# Fitting a nanobody to a Streptomyces DUF1877 protein

How does a binder grip a surface where charged, polar and nonpolar groups sit side by side? Covering nonpolar atoms is favorable, but a polar group stripped of water needs a new partner. That is the problem at this site, formed mostly by helices and loops, on a DUF1877 domain-containing protein from an unclassified Streptomyces.

Target sequence: MNAYLQLRAVPPSALRNSATWLRKLFDDDDLAGDAVRDRMNRHRARNLDGHYGDHQLLYADAQVVLGGERVYPAGSKEPPFVVLTVAQATRVATFLTGSDFDDLWRPARAELLPRYGGAAEETRTRAAFASAHRELTAFYTATARHRNAVVKWLVP

Starting nanobody: QVQLQESGGGLVQAGGSLRLSCAASGRDSNIEFMGWYRQAPGKERELVATINSKGGTVYADSVRGRFTIARDNAKNTVYLQMNSLNPEDTAVYYCNADPQKLSTVKSKDYWGQGTQVTVSS

Here is the predicted structure of the unmutated complex.
């Protein structure tokens, strides 16, 4: 159960490529362990752990964590890639920069807190979600500034 | 249906300023996203700036610090203040609107006819 969700900013031309090309982007990144490459990649990729779906509860219908167009590898037992176009990623970034975290947290907290130790743990839980929200906002803002698309993939 | 009326384009010397305006009208007056794109000859149309109903903004790197997008929700009008213009900003500028409430739905994008901005040296 060590799967995680990766969001990756890609040039829009990469979306014209097959699922095989998209798979190679993730394979090549697995081989790059350099600290310099990691620093350069901080705003090009975002990893979310196995509870990634809980973060989507903050965002209602916006395609921040979940959502997008599915791209299936041929003959595949692997999960599909999910893509956001440049326009879709830009609208997500615009939504995030216009969002107040307290306004996102307030309606979601009733469902989230029982999953994370209840109201006694709210300060810690809220802080963790706020931190992830800031990182997602930075990721999407950088993606849009560079006119990139987003590929989402559940890494096995 | 949304109709977009653009204004404010023209010829300006390098270092100068221009202000573009775009008014949205029609039955879907609750416009969630508005923005500006541009297209130079021989190039693809590219993002300049976007703004949503809550004032969230995104700027392309090529214009950050020089351009400011602003929105008057009461008039459904978006503005682009363009400062420190250089010849590389020469393009047709298009207003874009998405009347959908959320970014999650593939929406009917509405586009203006475009307004020419020409920056001379």
């Amino acid at each position: 159960m060590n799967a995680y969700l990766q969001l990756r900013a890609v040039p829009p031309s990469a979306l014209r490529n097959s699922a095989t090309w998209l798979r190679k982007l993730f394979d090549d990144d697995d081989l790059a362990g350099d600290a310099v490459r990691d620093r350069m990649n901080r705003h090009r990729a975002r990893n979310l752990d196995g509870h990634y779906g809980d973060h989507q509860l903050l965002y209602a219908d916006a395609q921040v964590v979940l959502g997008g167009e599915r791209v299936y590898p041929a003959g595949s037992k692997e999960p599909p890639f999910v893509v956001l176009t440049v326009a879709q990623a830009t609208r997500v970034a615009t939504f995030l920069t216009g969002s107040d975290f307290d306004d996102l947290w307030r309606p979601a907290r009733a469902e989230l807190l029982p999953r994370y130790g209840g109201a006694a743990e709210e300060t810690r839980t809220r802080a963790a979600f706020a931190s992830a929200h800031r990182e997602l906002t930075a990721f999407y803002t950088a993606t849009a500034r560079h006119r990139n698309a987003v590929v989402k993939w559940l890494v096995p | 249906q949304v109709q977009l009326q653009e204004s404010g384009g023209g010829l300006v010397q390098a270092g100068g300023s221009l202000r573009l305006s775009c008014a949205a009208s029609g039955r879907d007056s609750n416009i969630e996203f508005m923005g500006w794109y541009r297209q130079a000859p021989g190039k693809e149309r590219e993002l300049v700036a976007t703004i949503n109903s809550k004032g969230g903004t995104v700027y392309a790197d090529s214009v950050r610090g020089r351009f400011t997008i602003a929105r008057d929700n009461a008039k459904n009008t978006v503005y682009l203040q363009m400062n420190s213009l250089n010849p590389e900003d020469t393009a047709v500028y298009y207003c874009n609107a998405d009347p959908q409430k959320l970014s999650t739905v593939k929406s009917k994008d509405y586009w203006g006819q475009g307004t020419q901005v020409t920056v001379s040296s």

Structures and outcomes here are computed, not measured, with each change in binding reflecting how a structure prediction model scores that variant's interface.

Residues are numbered sequentially along each chain, not by an antibody scheme. At the start, the nanobody's CDR1 and CDR2 loops lie against the target helix bearing Thr90, Arg91 and Thr94. CDR3 forms salt bridges with target Arg91, and the framework meets target Arg145 and Arg147. Each design is made from the running best, initially this nanobody.

## N52S/L102M

Binder Asn52 in CDR2 rests against target Thr94, while Leu102 in CDR3 only grazes target Asp61. What happens when they become serine and methionine?

The design is inferior by the score and is dropped. Ser52 still meets Thr94, and Met102 reaches target Ala62, Arg91 and Val92, but the binder's own Asp61 stops packing against target Arg145. The added contacts may not repay that loss, though neither mutation can be blamed individually.

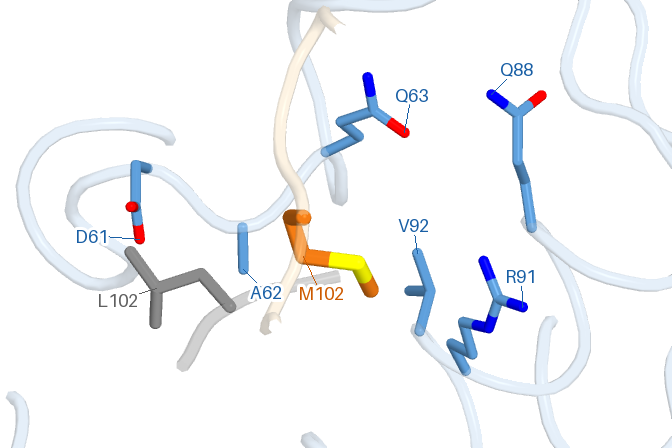
L102M is shown near target Asp61, Ala62, Arg91 and Val92, with the old side chain gray, the new one orange and target residues blue. Throughout, dashed lines are the polar contacts of just the one model drawn; some don't hold up in repeat predictions, and the text doesn't count them.

## G56P

Gly56 in the binder's CDR2 brushes target Thr94, Thr97 and Gly98. How does proline fare in its place?

By the score it is far inferior, and the starting nanobody stays. The model finds no convincing way to dock the variant. Proline adds bulk and restricts the backbone, so this turn probably needs glycine's small size or its unusual backbone angles.

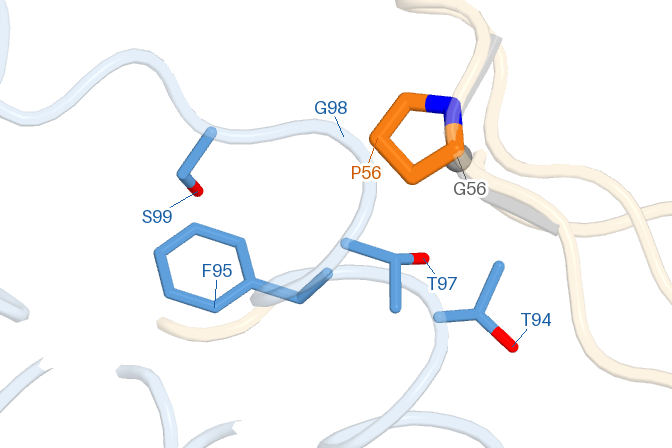
G56P is overlaid on the earlier pose beside target Thr94, Thr97 and Gly98.

## F33T/G56H/T104Y

Binder Phe33 in CDR1 lies against target Arg91 and Thr94, Gly56 skims the same helix, and Thr104 in CDR3 has no regular partner. What follows from threonine, histidine and tyrosine at these positions?

The combination is far inferior by the score and is discarded. No reliable complex emerges. Losing the aromatic ring at 33 or crowding position 56 could be responsible, but the effects cannot be separated.

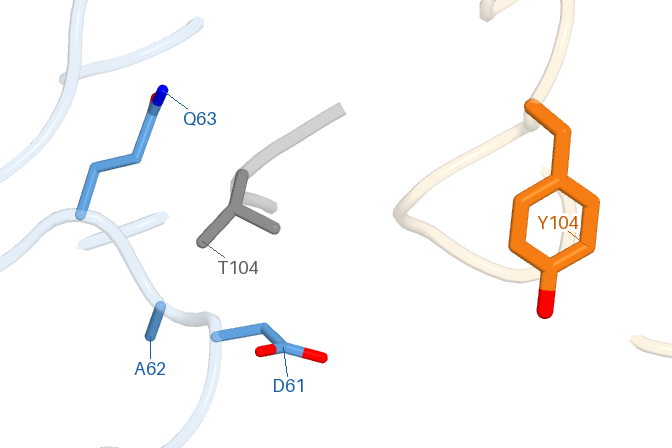
T104Y is superimposed on the earlier pose near target Asp61, Ala62 and Gln63.

## Y59K/L102E

Binder Tyr59 in CDR2 makes glancing contact with target Arg145, as Leu102 does with target Asp61. What is the effect of making both charged?

The result, far inferior by the score, leaves the running best unchanged. Its placement on the target is uncertain. Repulsion is a plausible cause, since lysine would sit near an arginine and glutamate near an aspartate.

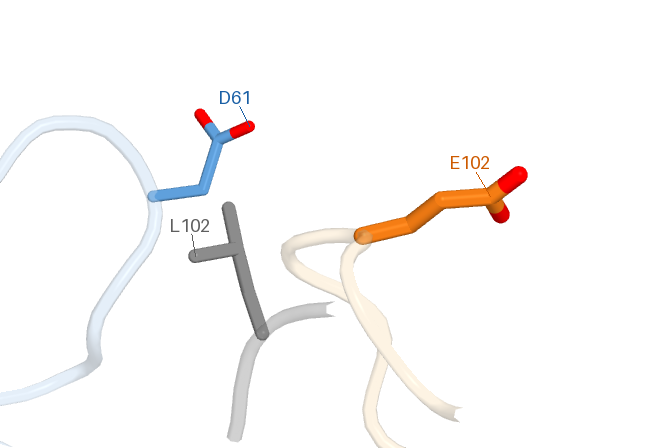
L102E is laid onto the earlier pose next to target Asp61.

## N52F/T104E

Binder Asn52 touches target Thr94, whereas Thr104 makes no lasting contact. How does the interface respond to phenylalanine at 52 and glutamate at 104?

This pair proves far inferior by the score and is set aside. With no trustworthy arrangement to inspect, one can only suggest that the ring is too large beside the helix, or that glutamate comes too near target Asp61.

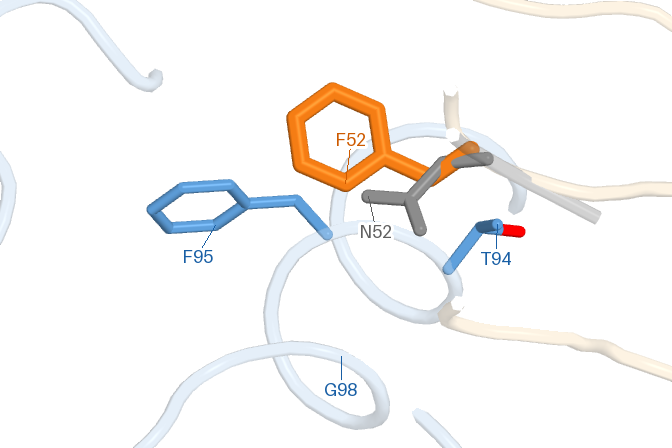
N52F appears with target Thr94, Phe95 and Gly98.

## F33P/I51P/Y59V

Binder Phe33 covers target Arg91 and Thr94, while Ile51 and Tyr59 in CDR2 lightly touch target Thr94 and Arg145, respectively. Where do two prolines and a valine leave the design?

They leave it far inferior by the score, and it is not kept. The model cannot place it with confidence. Proline lacks a backbone amide hydrogen, so two of them may disturb the strands supporting the binding loops.

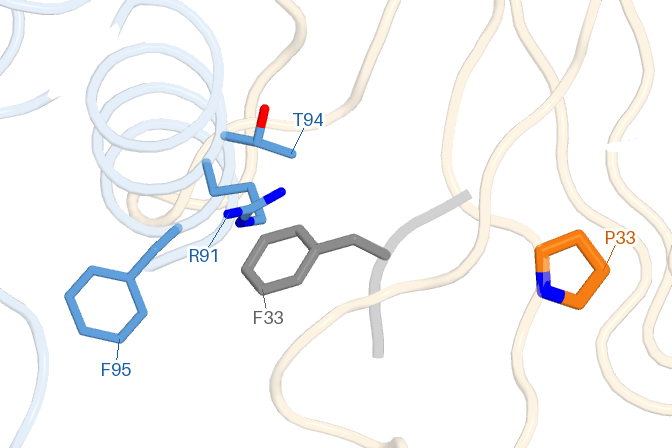
F33P is overlaid on the earlier pose with target Arg91, Thr94 and Phe95.

## V58L/D98E

Binder Val58 in CDR2 nestles against target Ala93, Thr94 and Ala144. Asp98 in CDR3 lies against target Arg91 and forms a salt bridge with it. What comes of adding one carbon to each?

Although conservative, the mutations give a design that is far inferior by the score and goes no further. No dependable binding pose is predicted. Both side chains keep their chemical character, which suggests that reach or shape matters at one or both positions.

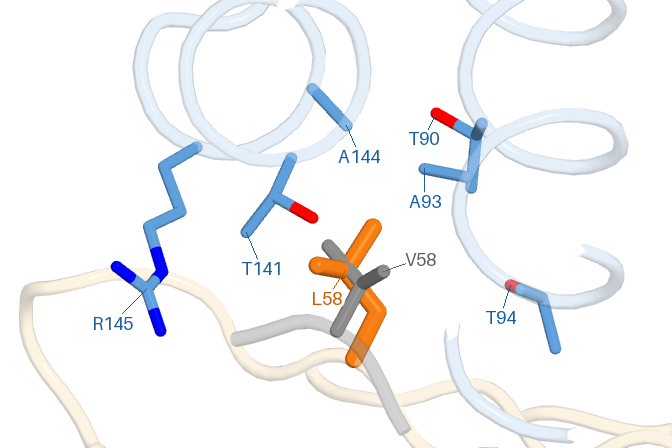
V58L is shown among target Ala93, Thr94, Thr141 and Ala144.

## L102N/V105H

In the binder's CDR3, Leu102 hardly reaches target Asp61, and Val105 has no consistent contact. How do asparagine and histidine compare?

The design is superior by the score and becomes the running best. Asn102 now rests against target Asp61, and His105 against target Glu69. Polar side chains may suit these acidic neighbors better than hydrocarbons do, although this pair alone cannot show which mutation matters.

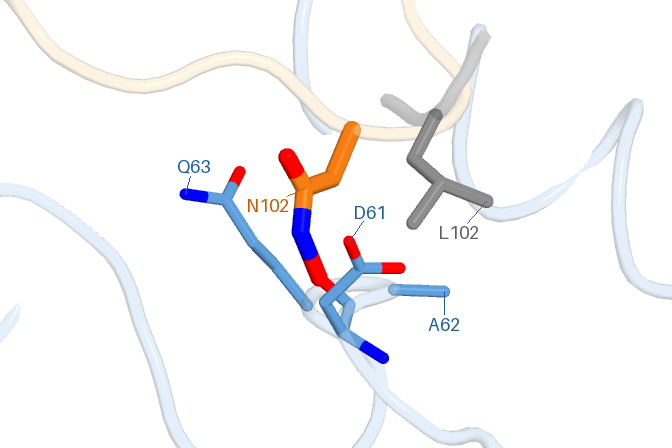
L102N appears beside target Asp61, Ala62 and Gln63.

## N102S/D109L

Binder Asn102 contacts target Asp61, and Asp109, also in CDR3, forms a salt bridge with target Arg91. What do serine and leucine do here?

By the score, the variant is far inferior, so neither is retained. Ser102 keeps the contact with Asp61, but Leu109 scarcely reaches Arg91. The lost salt bridge is the likelier cause, since leucine offers arginine no countercharge.

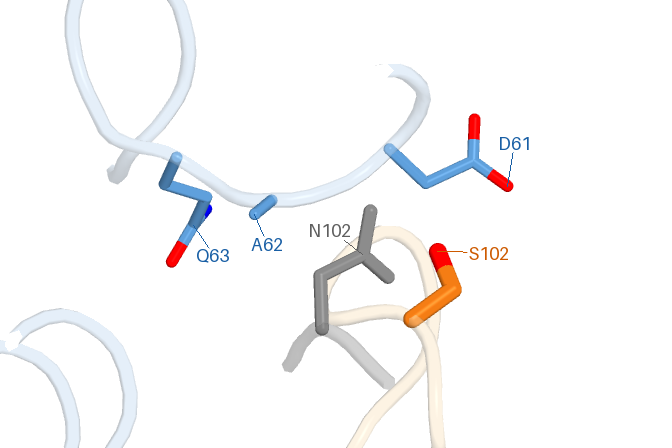
N102S is drawn with target Asp61, Ala62 and Gln63.

## N102L

Binder Asn102 sits against target Asp61. What happens if the original leucine returns while His105 stays?

The two designs are about level by the score, and the running best keeps Asn102. Leucine again only grazes Asp61, so that contact appears to matter little. Because this variant differs from the start by V105H alone, it points to histidine as the source of the earlier gain.

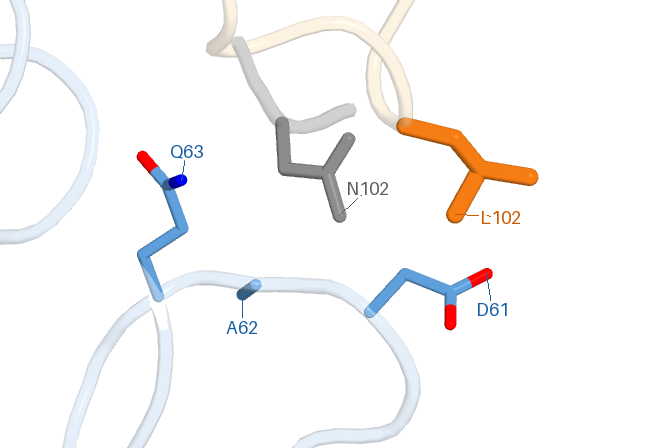
N102L is shown next to target Asp61, Ala62 and Gln63.

## G56V/Y59F/K101D

Binder Gly56 skims target Thr94, Thr97 and Gly98, Tyr59 brushes target Arg145, and Lys101 in CDR3 has no stable partner. What results from valine, phenylalanine and aspartate?

The design is rejected as far inferior by the score. Its docking is unresolved. Valine at 56 is a reasonable suspect, given the result with proline, but the lost hydroxyl at 59 or the charge reversal at 101 may contribute.

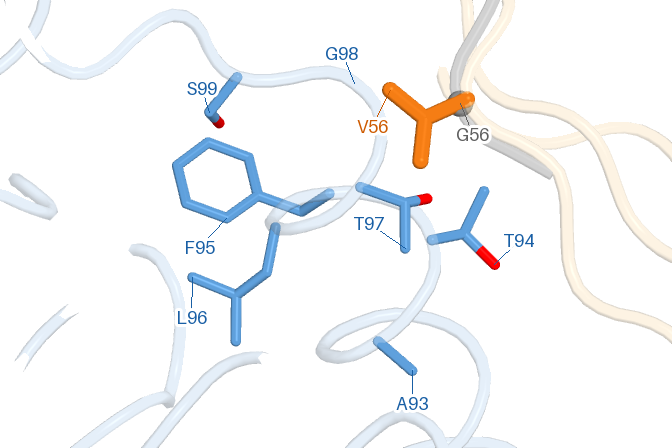
G56V is superimposed on the earlier pose near target Thr94, Thr97 and Gly98.

## S103V

Ser103 in the binder's CDR3 makes a backbone hydrogen bond to target Gln63. What does a nonpolar valine change?

Valine is superior by the score and joins the running best. Its side chain fits against target Ala62, Arg91, Val92 and Phe95, and its backbone hydrogen-bonds to that of Ala62. It probably helps by filling a largely nonpolar patch between loop and helix.

Other contacts shift too. Binder Val58 now meets target Thr90, Asn102 meets target Gln63, and Thr104 hydrogen-bonds to the Gln63 backbone. In the framework, Glu46 and Leu47 stop packing against target Arg147 and Thr90, respectively, and binder Asp61 loses its hydrogen bond to target His146.

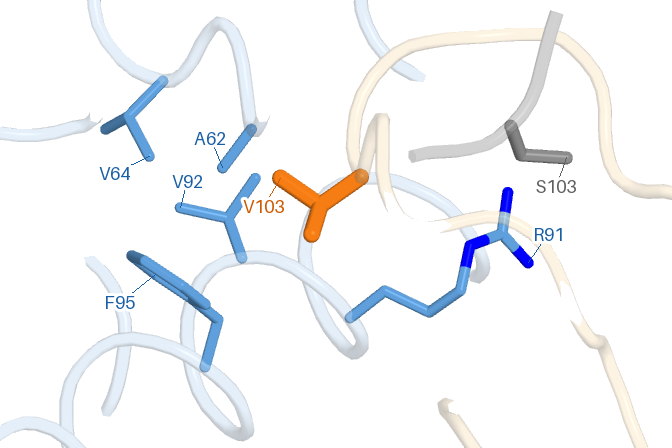
S103V is shown with target Ala62, Val64, Arg91, Val92 and Phe95, with the old binder laid onto the new pose.

## F33W/N52Y/T57S

Binder Phe33 contacts target Arg91 and Thr94, Asn52 also meets Thr94, and Thr57 in CDR2 makes a backbone hydrogen bond to target Thr97. How do tryptophan, tyrosine and serine perform?

Together they are far inferior by the score, and the running best stands. The prediction yields no credible complex. Two enlarged side chains converging on Thr94 may hold the helix away.

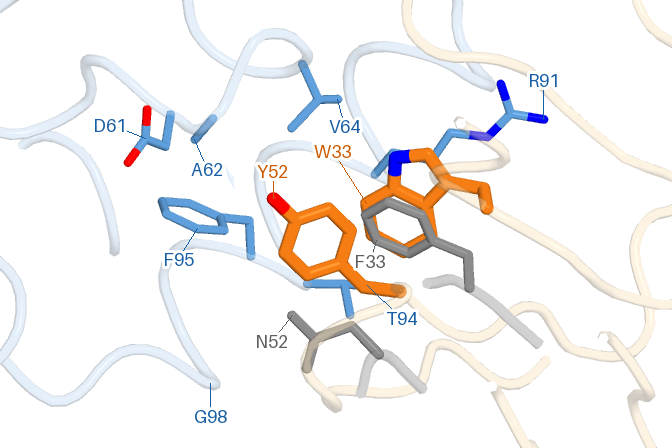
N52Y and F33W appear with target Arg91, Thr94, Phe95 and Gly98.

## V58I/Y59V/D98N

Binder Val58 now touches target Thr90, Ala93, Thr94 and Ala144, Tyr59 grazes target Arg145, and Asp98 pairs with the charge of target Arg91. What comes of isoleucine, valine and asparagine?

This design is superior by the score, and all three mutations carry forward. Ile58 trades Thr90 for target Thr141, Val59 remains marginal, and Asn98 lies against Arg91 without a salt bridge. Binder Glu46 and Leu47 regain their packing, though binder Arg38 approaches the like-charged target Arg147 and His105 loses backbone hydrogen bonds to target Gln88 and Arg91.

Unlike leucine, isoleucine keeps valine's branching next to the backbone, which may help it fit between the helices. Still, no single mutation can be credited.

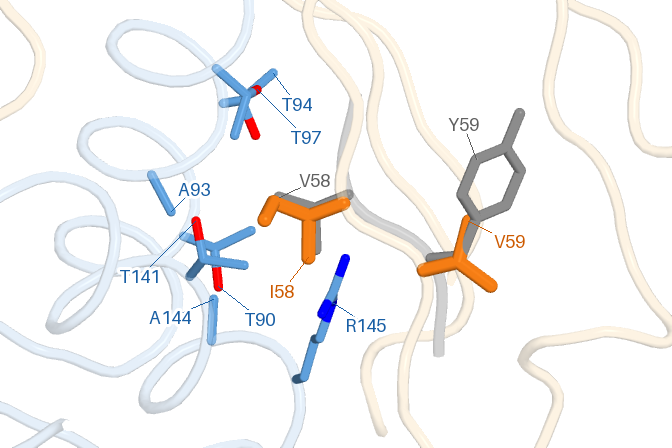
V58I and Y59V are drawn with target Ala93, Thr94, Thr141, Ala144 and Arg145.

## N52R/G56D/D109F

Binder Asn52 rests on target Thr94, Gly56 brushes that helix, and Asp109 forms a salt bridge with target Arg91. What happens with arginine, aspartate and phenylalanine?

The variant is far inferior by the score and is not adopted. Its contacts cannot be read with confidence. Crowding in CDR2 and removal of Arg91's remaining salt bridge are both plausible causes.

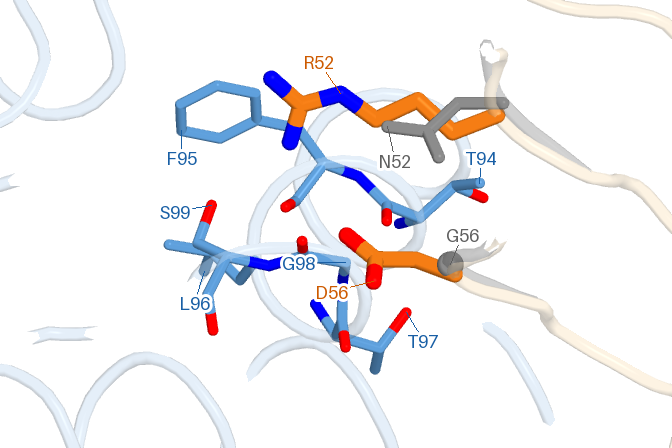
N52R and G56D are overlaid on the earlier pose beside target Thr94, Thr97 and Gly98.

## V58I/Y59V/D98N/L102N/S103V/V105H

The overall best carries these six mutations. It is far superior to the start by the score, and its interface is predicted with confidence.

Final sequence: QVQLQESGGGLVQAGGSLRLSCAASGRDSNIEFMGWYRQAPGKERELVATINSKGGTIVADSVRGRFTIARDNAKNTVYLQMNSLNPEDTAVYYCNANPQKNVTHKSKDYWGQGTQVTVSS

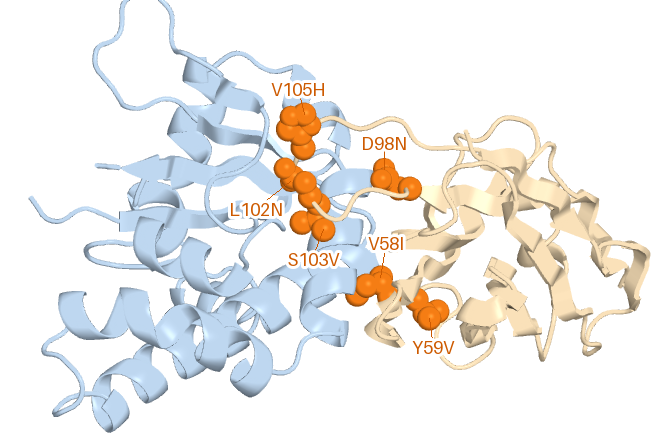
The whole final complex shows the target in pale blue, the binder in pale orange and side chains that differ from the start as orange spheres.

What does this target want from a binder? The predictions favor a compact nonpolar side chain at binder position 103, against target Ala62, Val92 and Phe95. They also favor histidine at 105, although the final contacts do not explain why. Valine or isoleucine suits position 58, between the helices. Around target Arg91, the favored arrangement has an aromatic ring at binder position 33 and an acid at 109, while 98 can be neutral. Binder Asn52 and Thr57 hold the same helix, and framework Glu46, Leu47 and Asp61 engage target Arg145 through Arg147.

The predictions argue against replacing binder Gly56, though only proline is tested alone. With less certainty, because the mutations come in groups, they also disfavor bulky residues at 52, replacements for Phe33, nonpolar residues at 109 and new charges facing like charges on the target.